Designing a helical minibinder against a Larkinella DUF4348 protein

How does a helix hold on to a set of beta strands? It has to cover their aromatic and aliphatic side chains, yet any charge or backbone polar group that it takes out of water needs a new partner. That is the problem posed by our target, a DUF4348 domain-containing protein from Larkinella.

The target sequence is: MFSLLRNILLICSAFSWRSCQEKARTEKMILSQKDTIAIIETALADHELNSILYGSFPGKNMKIVSNEFVKPGYKITFNGKHVPIVNYDSTLHNPTFYPIPARFFGEVFYFKTQSDQQINIYLLYRGTGLTTDFSIKKINNKWQVTKRIFGKI

We start from this 87-residue minibinder: DDDDDDLDDRRRFFIRRMLDIFRDSDDEEYMYRQLSRIGEERSGGGDPEATSKFAEEVFRYLKEYRNGDISEEEVERKIADALRRLR

This is the structural model for those sequences.
Amino acid sequence: MFSLLRNILLICSAFSWRSCQEKARTEKMILSQKDTIAIIETALADHELNSILYGSFPGKNMKIVSNEFVKPGYKITFNGKHVPIVNYDSTLHNPTFYPIPARFFGEVFYFKTQSDQQINIYLLYRGTGLTTDFSIKKINNKWQVTKRIFGKI
Amino acid sequence: DDDDDDLDDRRRFFIRRMLDIFRDSDDEEYMYRQLSRIGEERSGGGDPEATSKFAEEVFRYLKEYRNGDISEEEVERKIADALRRLR
């Protein structure tokens, strides 16, 4: 979707560009907020991911940074608990002021709708260097991880 | 030092995904900010000057790649080298 900017340039002027783009994208490749949240929750709940994170961060609560893909009003659940949505804070990214390592939180780095039944989601888990590149498909009305690639910064 | 084949593969996957994201995005300020955040993660946040230099350097490589000045293999190598320098 984001790679097809050619249509945006043809449609938009500077004063209405973002509104026009958002409306067209929503109508063509609709994912509801409910589906978007479910996909994020599916990624966070993945058993392979949690095996890795549980060993590294026992007792730590998941937080997610707000960005283009995760809005402050989203209600995201992980392990039966609400996941706080936080802003980036540059002091949290500079551990020279704090001898303790940077705080653990997740970031949705990329969220691409391939179809209304298939999404690619890319997450970074700050403090660990772990990344997850998941393909998530809707199978029998349930979102499921069908492909897992683990990376490292 | 690239002796760990599994780590090399995971880092290669990360770099390739970053290339895909940058190629598909026209928001250069967002991309620069994301490179700075990657540099902070890699360095542990202890060297803001090195983080800034990393972001500027990799952003330049990504633009050269987008312009066709360097190949995908070359930009992957350059980004991997930049990550290694951040320790």
């Amino acid at each position: 979707m984001f790679s097809l900017l050619r249509n945006i340039l043809l449609i938009c002027s500077a004063f209405s560009w973002r509104s026009c783009q958002e409306k067209a994208r929503t109508e063509k490749m609709i994912l509801s907020q409910k589906d978007t949240i479910a996909i994020i929750e599916t990624a966070l709940a993945d058993h392979e991911l949690n095996s890795i994170l549980y060993g590294s961060f026992p007792g730590k609560n998941m937080k997610i940074v707000s960005n283009e893909f995760v809005k402050p009003g989203y209600k995201i659940t992980f392990n039966g608990k609400h996941v706080p949505i936080v802003n980036y804070d540059s002091t949290l990214h500079n551990p020279t002021f704090y001898p303790i390592p940077a705080r653990f939180f997740g970031e949705v780095f990329y969220f691409k709708t391939q179809s209304d039944q298939q999404i690619n989601i890319y997450l970074l888990y700050r403090g660990t260097g772990l990344t997850t590149d998941f393909s998530i498909k809707k199978i029998n009305n349930k979102w499921q991880v069908t492909k897992r690639i683990f990376g490292k910064i | 030092d690239d002796d760990d084949d599994d780590l090399d593969d995971r880092r290669r996957f990360f770099i390739r995904r970053m290339l895909d994201i940058f190629r598909d995005s026209d928001d250069e300020e967002y991309m620069y900010r994301q490179l700075s955040r990657i540099g902070e993660e890699r360095s542990g946040g202890g060297d803001p000057e090195a983080t800034s230099k990393f972001a500027e350097e990799v952003f330049r490589y990504l633009k050269e790649y987008r312009n066709g000045d360097i190949s995908e293999e070359e930009v992957e190598r350059k980004i991997a080298d930049a990550l290694r320098r951040l320790r």

All structures here are computed, and the effects on binding are estimates drawn from them, with no experimental test. The binder meets the target through its first two helices. Each variant makes one substitution in the incumbent, the best binder so far, and is compared with it.

We begin with F14H, in helix 1, which is predicted to weaken binding greatly. The binder's Phe14 lies against target Tyr122, Lys152 and Ile153, whereas the histidine variant cannot be placed reliably. A smaller, more polar ring probably suits this patch poorly, and we keep phenylalanine.

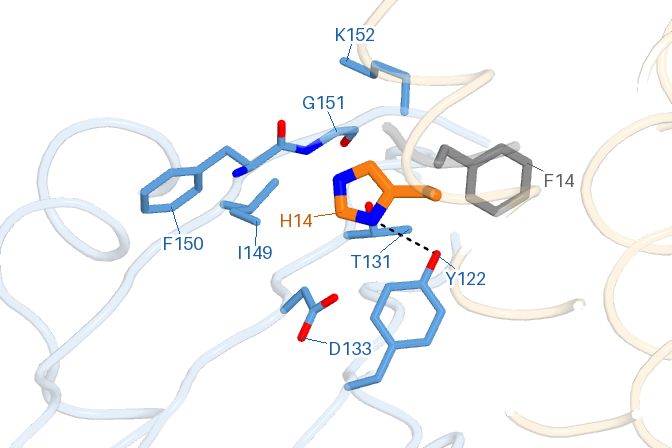
F14H, with the old side chain in gray, the new one in orange, and target residues including Tyr122 and Lys152 in blue. Each close-up shows one of several predicted models, with close polar atoms joined by dashes; the discussion ignores those that don't recur across predictions.

With E41W, in helix 2, the modelled interface deteriorates sharply. Binder Glu41 forms a salt bridge with target Arg126 and hydrogen bonds to the backbone of Gly127 and Gly129 in the same loop. Tryptophan's bulky ring cannot accept those bonds, which may be why no dependable binding arrangement emerges.

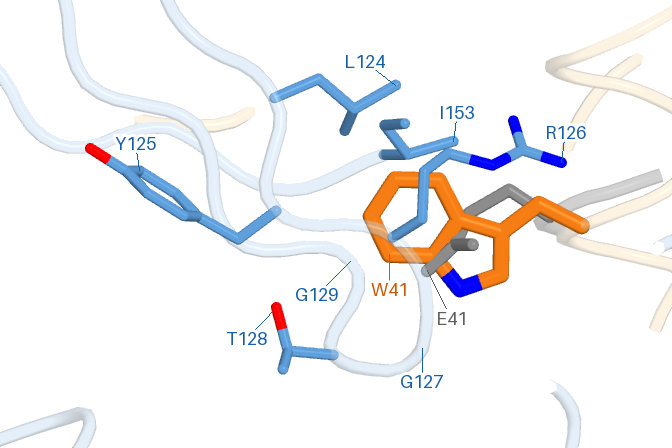
E41W laid onto the earlier design's pose, beside target Arg126, Gly127 and Gly129.

G45Y, in a binder loop, ranks about the same. Glycine only grazes target His93, Asn94 and Pro95. Tyrosine reaches target Arg103, and binder Ile38 picks up target Ile153, but these added contacts bring no clear advantage, so glycine stays.

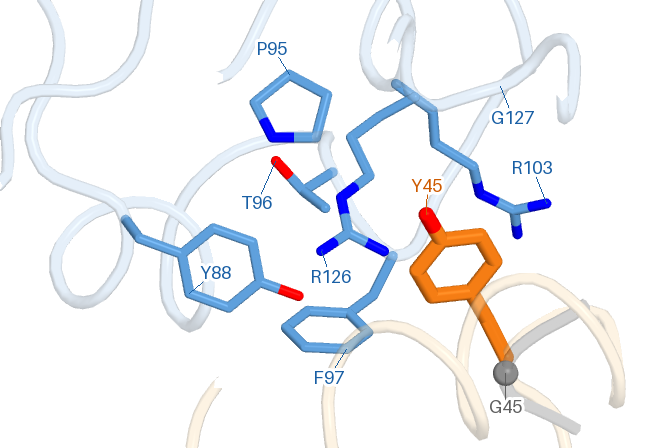
G45Y near target Pro95 and Arg103.

Back in helix 1, R10K leaves predicted binding essentially unchanged. Lysine still rests on target Phe150 and Gly151, and keeps the backbone-to-backbone hydrogen bond with target Lys152, though it no longer packs against that residue. That bond needs no particular side chain, which may explain the tolerance. The incumbent stands.

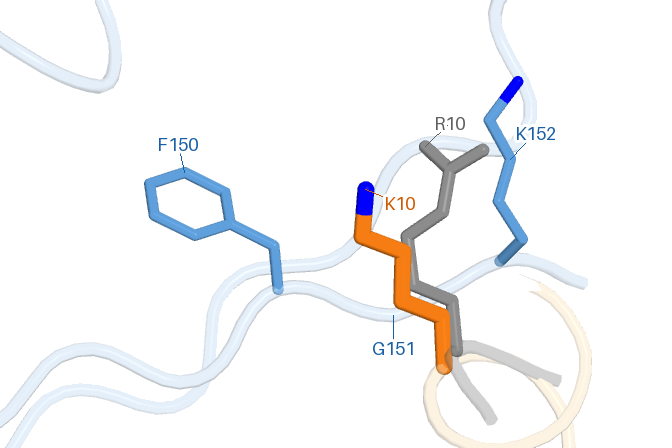
R10K alongside target Phe150, Gly151 and Lys152.

E41Q ranks far worse. Glutamine is almost the size of glutamate, yet the grip on the target's Arg126 loop gives way to an uncertain placement. Bulk can hardly be the cause, so the charged carboxylate, a strong hydrogen-bond acceptor, seems to matter.

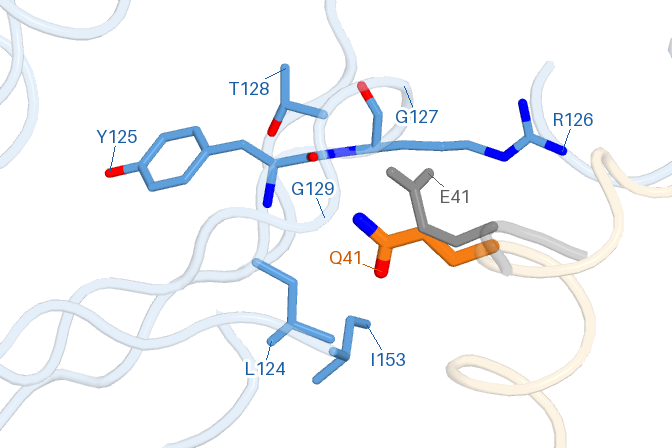
E41Q beside target residues Arg126 through Gly129.

R37T, in helix 2, is predicted to strengthen binding. Arginine contacts target Tyr88, pairs with Glu107 and makes a backbone hydrogen bond with Arg126; threonine instead sits against target Phe109. Nearby, binder Gln34 switches its hydrogen bond from target Glu107 to the Phe109 backbone, while binder Ile38 and Glu41 gain contact with target Ile153 and Leu124, respectively. The shorter side chain plausibly lets the helix settle onto these nonpolar groups. This variant becomes the incumbent.

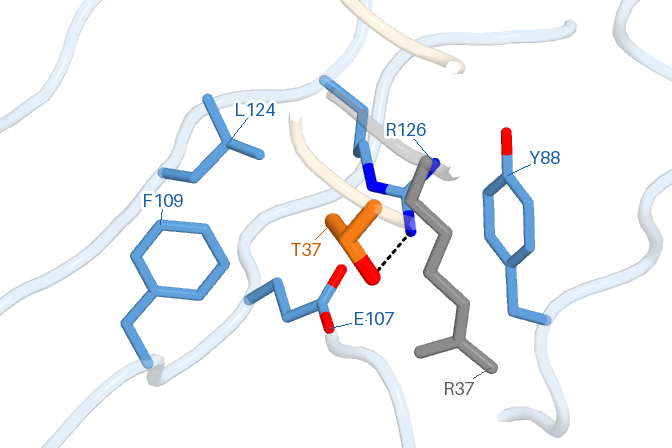
R37T among target Tyr88, Glu107 and Phe109.

On this new background we revisit E41W, and the modelled interaction gets much weaker. Glutamate now hydrogen-bonds to the backbone of target Gly127, Thr128 and Gly129, while tryptophan again yields no trustworthy complex. The change at binder position 37 has apparently not relaxed this loop's preference.

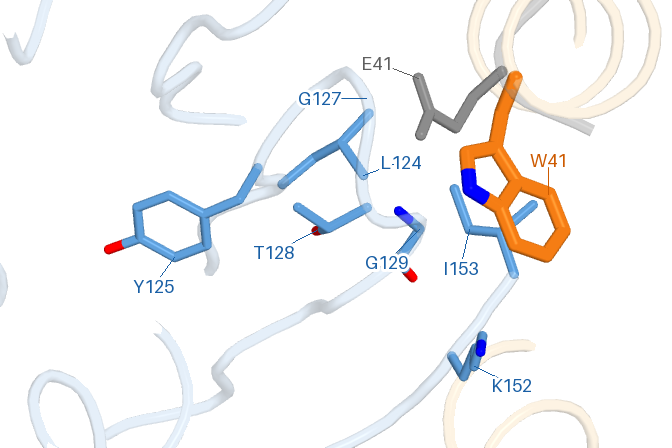
E41W laid onto the earlier design's pose, near target Gly127, Thr128 and Gly129.

D26E, in the loop between the two helices, makes no appreciable difference to the ranking. Aspartate has no persistent partner, and the longer glutamate merely brushes target Cys20. The position seems peripheral, and we leave it alone.

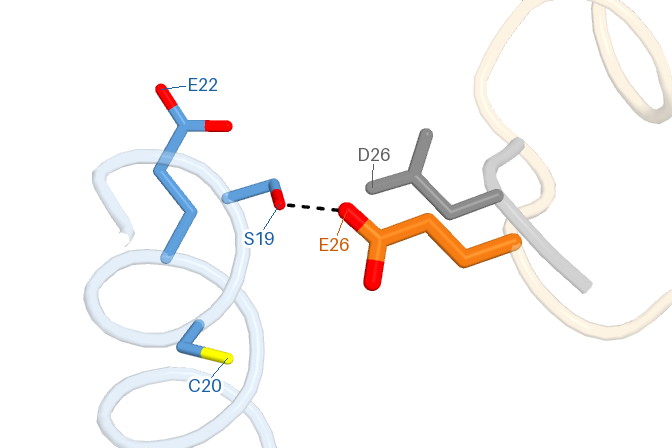
D26E near target Ser19, Cys20 and Glu22.

F14W is inferior by the score. Tryptophan keeps phenylalanine's contacts with target Thr131 and Ile153 and adds Gly151, but gives up Tyr122 and Lys152. Binder Glu41 also loses touch with target Ile153. Together with the histidine result, this suggests a site suited to a nonpolar ring of phenylalanine's size.

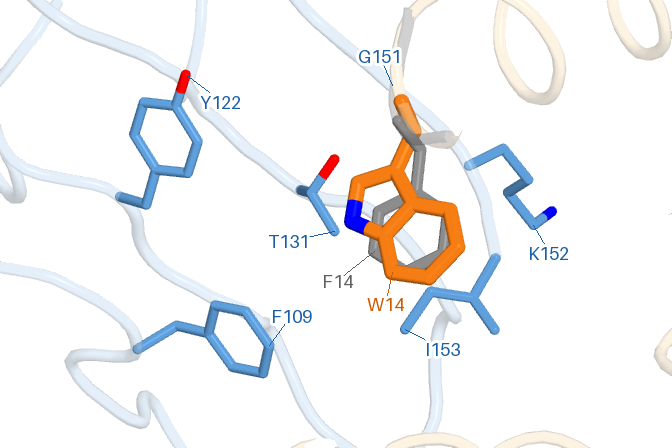
F14W among target Tyr122, Thr131, Lys152 and Ile153.

Y30F, in helix 2, comes out level with the incumbent. Removing the hydroxyl costs a hydrogen bond to the backbone of target Phe109, while the ring stays on target Phe69 and adds Glu68 and Tyr110. Packing may offset the lost bond, but with no net gain we retain tyrosine.

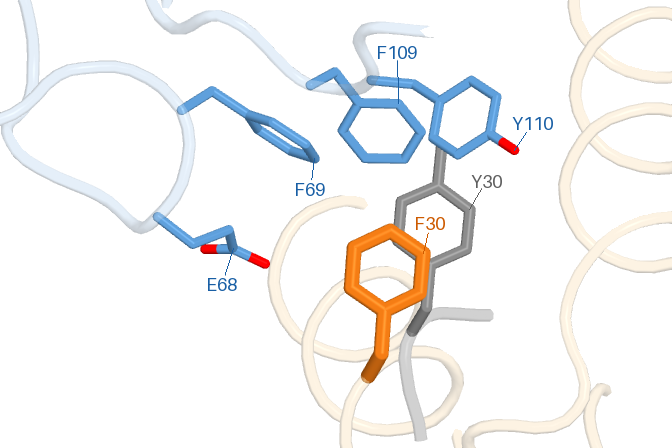
Y30F with target Glu68, Phe69, Phe109 and Tyr110.

E41T is predicted to weaken binding. Threonine still touches target Leu124 and Ile153, but makes none of glutamate's hydrogen bonds to the loop backbone, presumably because it is too short. The penalty is milder than for glutamine, a difference the contacts do not explain.

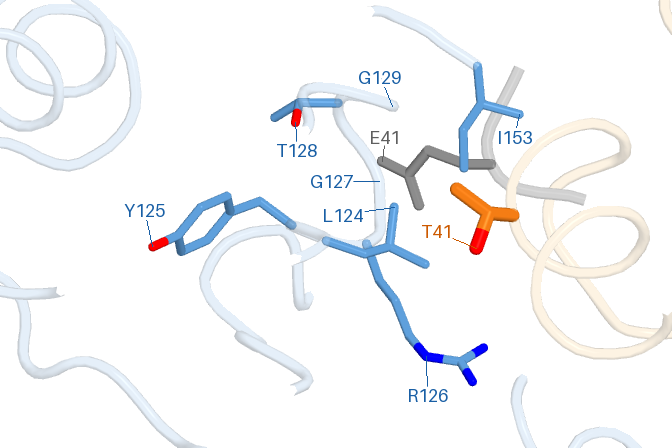
E41T near target Leu124, Gly127, Gly129 and Ile153.

With R17M, in helix 1, the modelled interface improves. Arginine lies on target Tyr122 and forms a salt bridge with Asp133. Methionine gives up the charge pairing, but touches both residues and adds target Phe109 and Thr131. Meanwhile binder Asp20 gains a salt bridge to target Lys112 and a hydrogen bond to Tyr122, and binder Phe14 trades target Tyr122 for Gly151. A flexible nonpolar chain probably fits this aromatic surface better and costs less to remove from water. We carry R17M forward along with R37T.

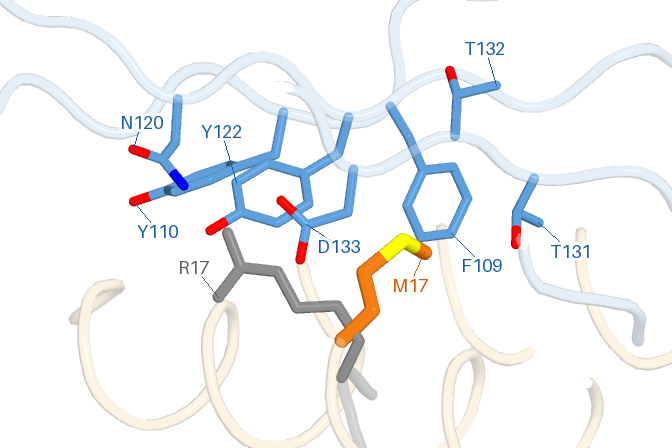
R17M among target Phe109, Tyr122, Thr131 and Asp133.

R11P, also in helix 1, ranks about even with this incumbent. Arginine only skims target Lys152 and Ile153, and proline skims Lys152 alone. Proline often disrupts helices, but may be tolerated this early in one. It is not adopted.

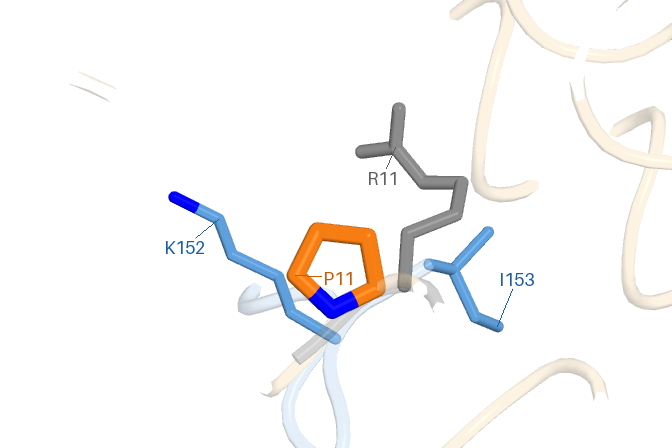
R11P beside target Lys152 and Ile153.

At the other end of that helix, D24N makes the modelled interaction weaker. Aspartate hydrogen-bonds to target Tyr110 and lies against Lys112. Asparagine hardly engages either, and binder Ser25 also loses target Tyr110. Attraction to the lysine may help hold this end in place, so aspartate stays.

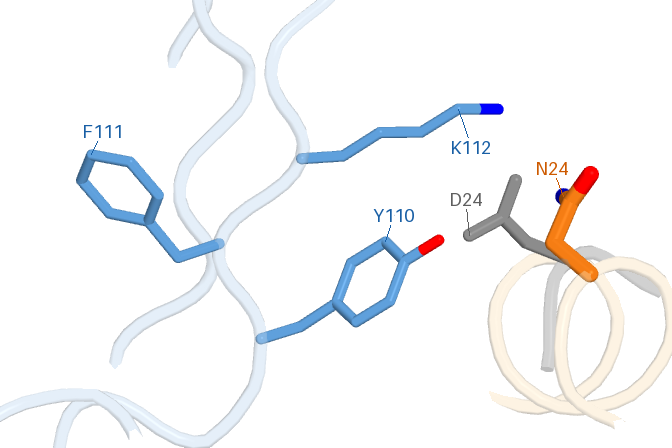
D24N near target Tyr110 and Lys112.

R10Y ranks worse. Tyrosine preserves arginine's contacts with target Gly151 and Lys152, backbone hydrogen bond included, so the local contacts offer no explanation. Farther along, binder Asp20 loses its bonds to target Lys112 and Tyr122, and binder Asp24 its bond to target Tyr110, perhaps because the helix shifts.

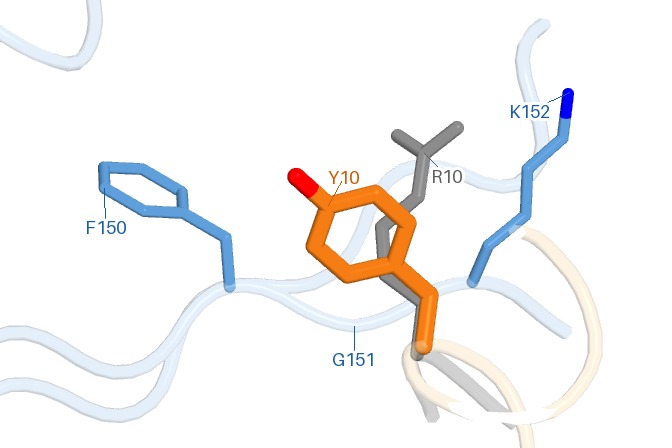
R10Y alongside target Phe150, Gly151 and Lys152.

Q34E, in helix 2, is far inferior by the score. Glutamine rests on target Phe109 and hydrogen-bonds to its backbone; with glutamate, the binder's position becomes uncertain. The likely trouble is that a carboxylate cannot donate a hydrogen bond as the amide can, and would bring negative charge near target Glu107.

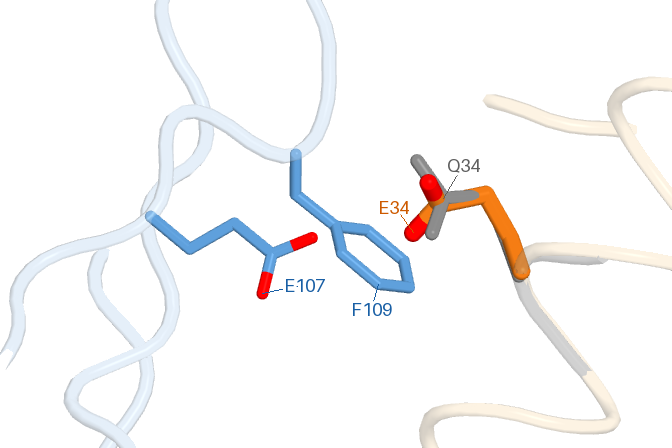
Q34E laid onto the earlier design's pose, with target Glu107 and Phe109.

R11D is predicted to weaken binding severely. Arginine's light touch on target Lys152 and Ile153 disappears, and the losses spread: binder Arg10 loses its backbone bond to target Lys152, and binder Arg10 and Phe14 both leave target Gly151. Since proline is tolerated here, losing the positive charge is unlikely to be the cause. Aspartate itself may disturb this segment, possibly through repulsion from the target's terminal carboxylate at Ile153.

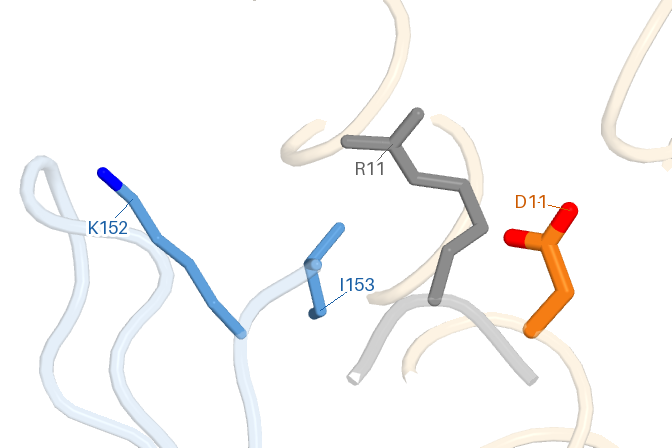
R11D beside target Lys152 and Ile153.

The best design overall carries R37T and R17M. It ranks far better than the start, and its interface is modelled with confidence.

Its sequence is: DDDDDDLDDRRRFFIRMMLDIFRDSDDEEYMYRQLSTIGEERSGGGDPEATSKFAEEVFRYLKEYRNGDISEEEVERKIADALRRLR

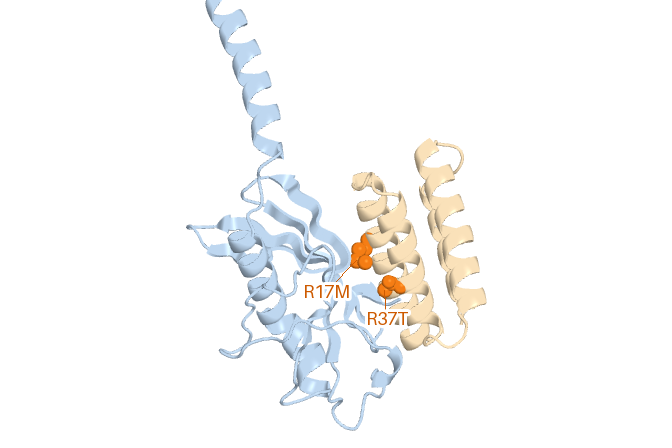
The whole final complex, with the target in pale blue, the binder in pale orange, and the substituted side chains Met17 and Thr37 as orange spheres.

So what does this target want? On binder helix 1, the predictions favor a nonpolar face, with phenylalanine at 14 against target Thr131 and Gly151 through Ile153, and methionine at 17 against target Phe109 and Tyr122. Binder Phe13 and Ile21 extend that face, though no variant tests them. Polar contacts hold its ends: binder Arg10 bonds through its backbone to target Lys152, while binder Asp20 and Asp24 sit by target Lys112.

On helix 2, the predictions favor a compact threonine at 37 against target Phe109, a glutamine amide at 34 for that residue's backbone, and glutamate at 41 for the target loop from Arg126 to Gly129, where every replacement tried ranks worse. They argue against acids at binder positions 11 and 34, histidine or tryptophan at 14, tyrosine at 10 and asparagine at 24. In these models, some salt bridges are worth trading for nonpolar packing, while the carboxylate that meets the target's loop backbone is worth keeping.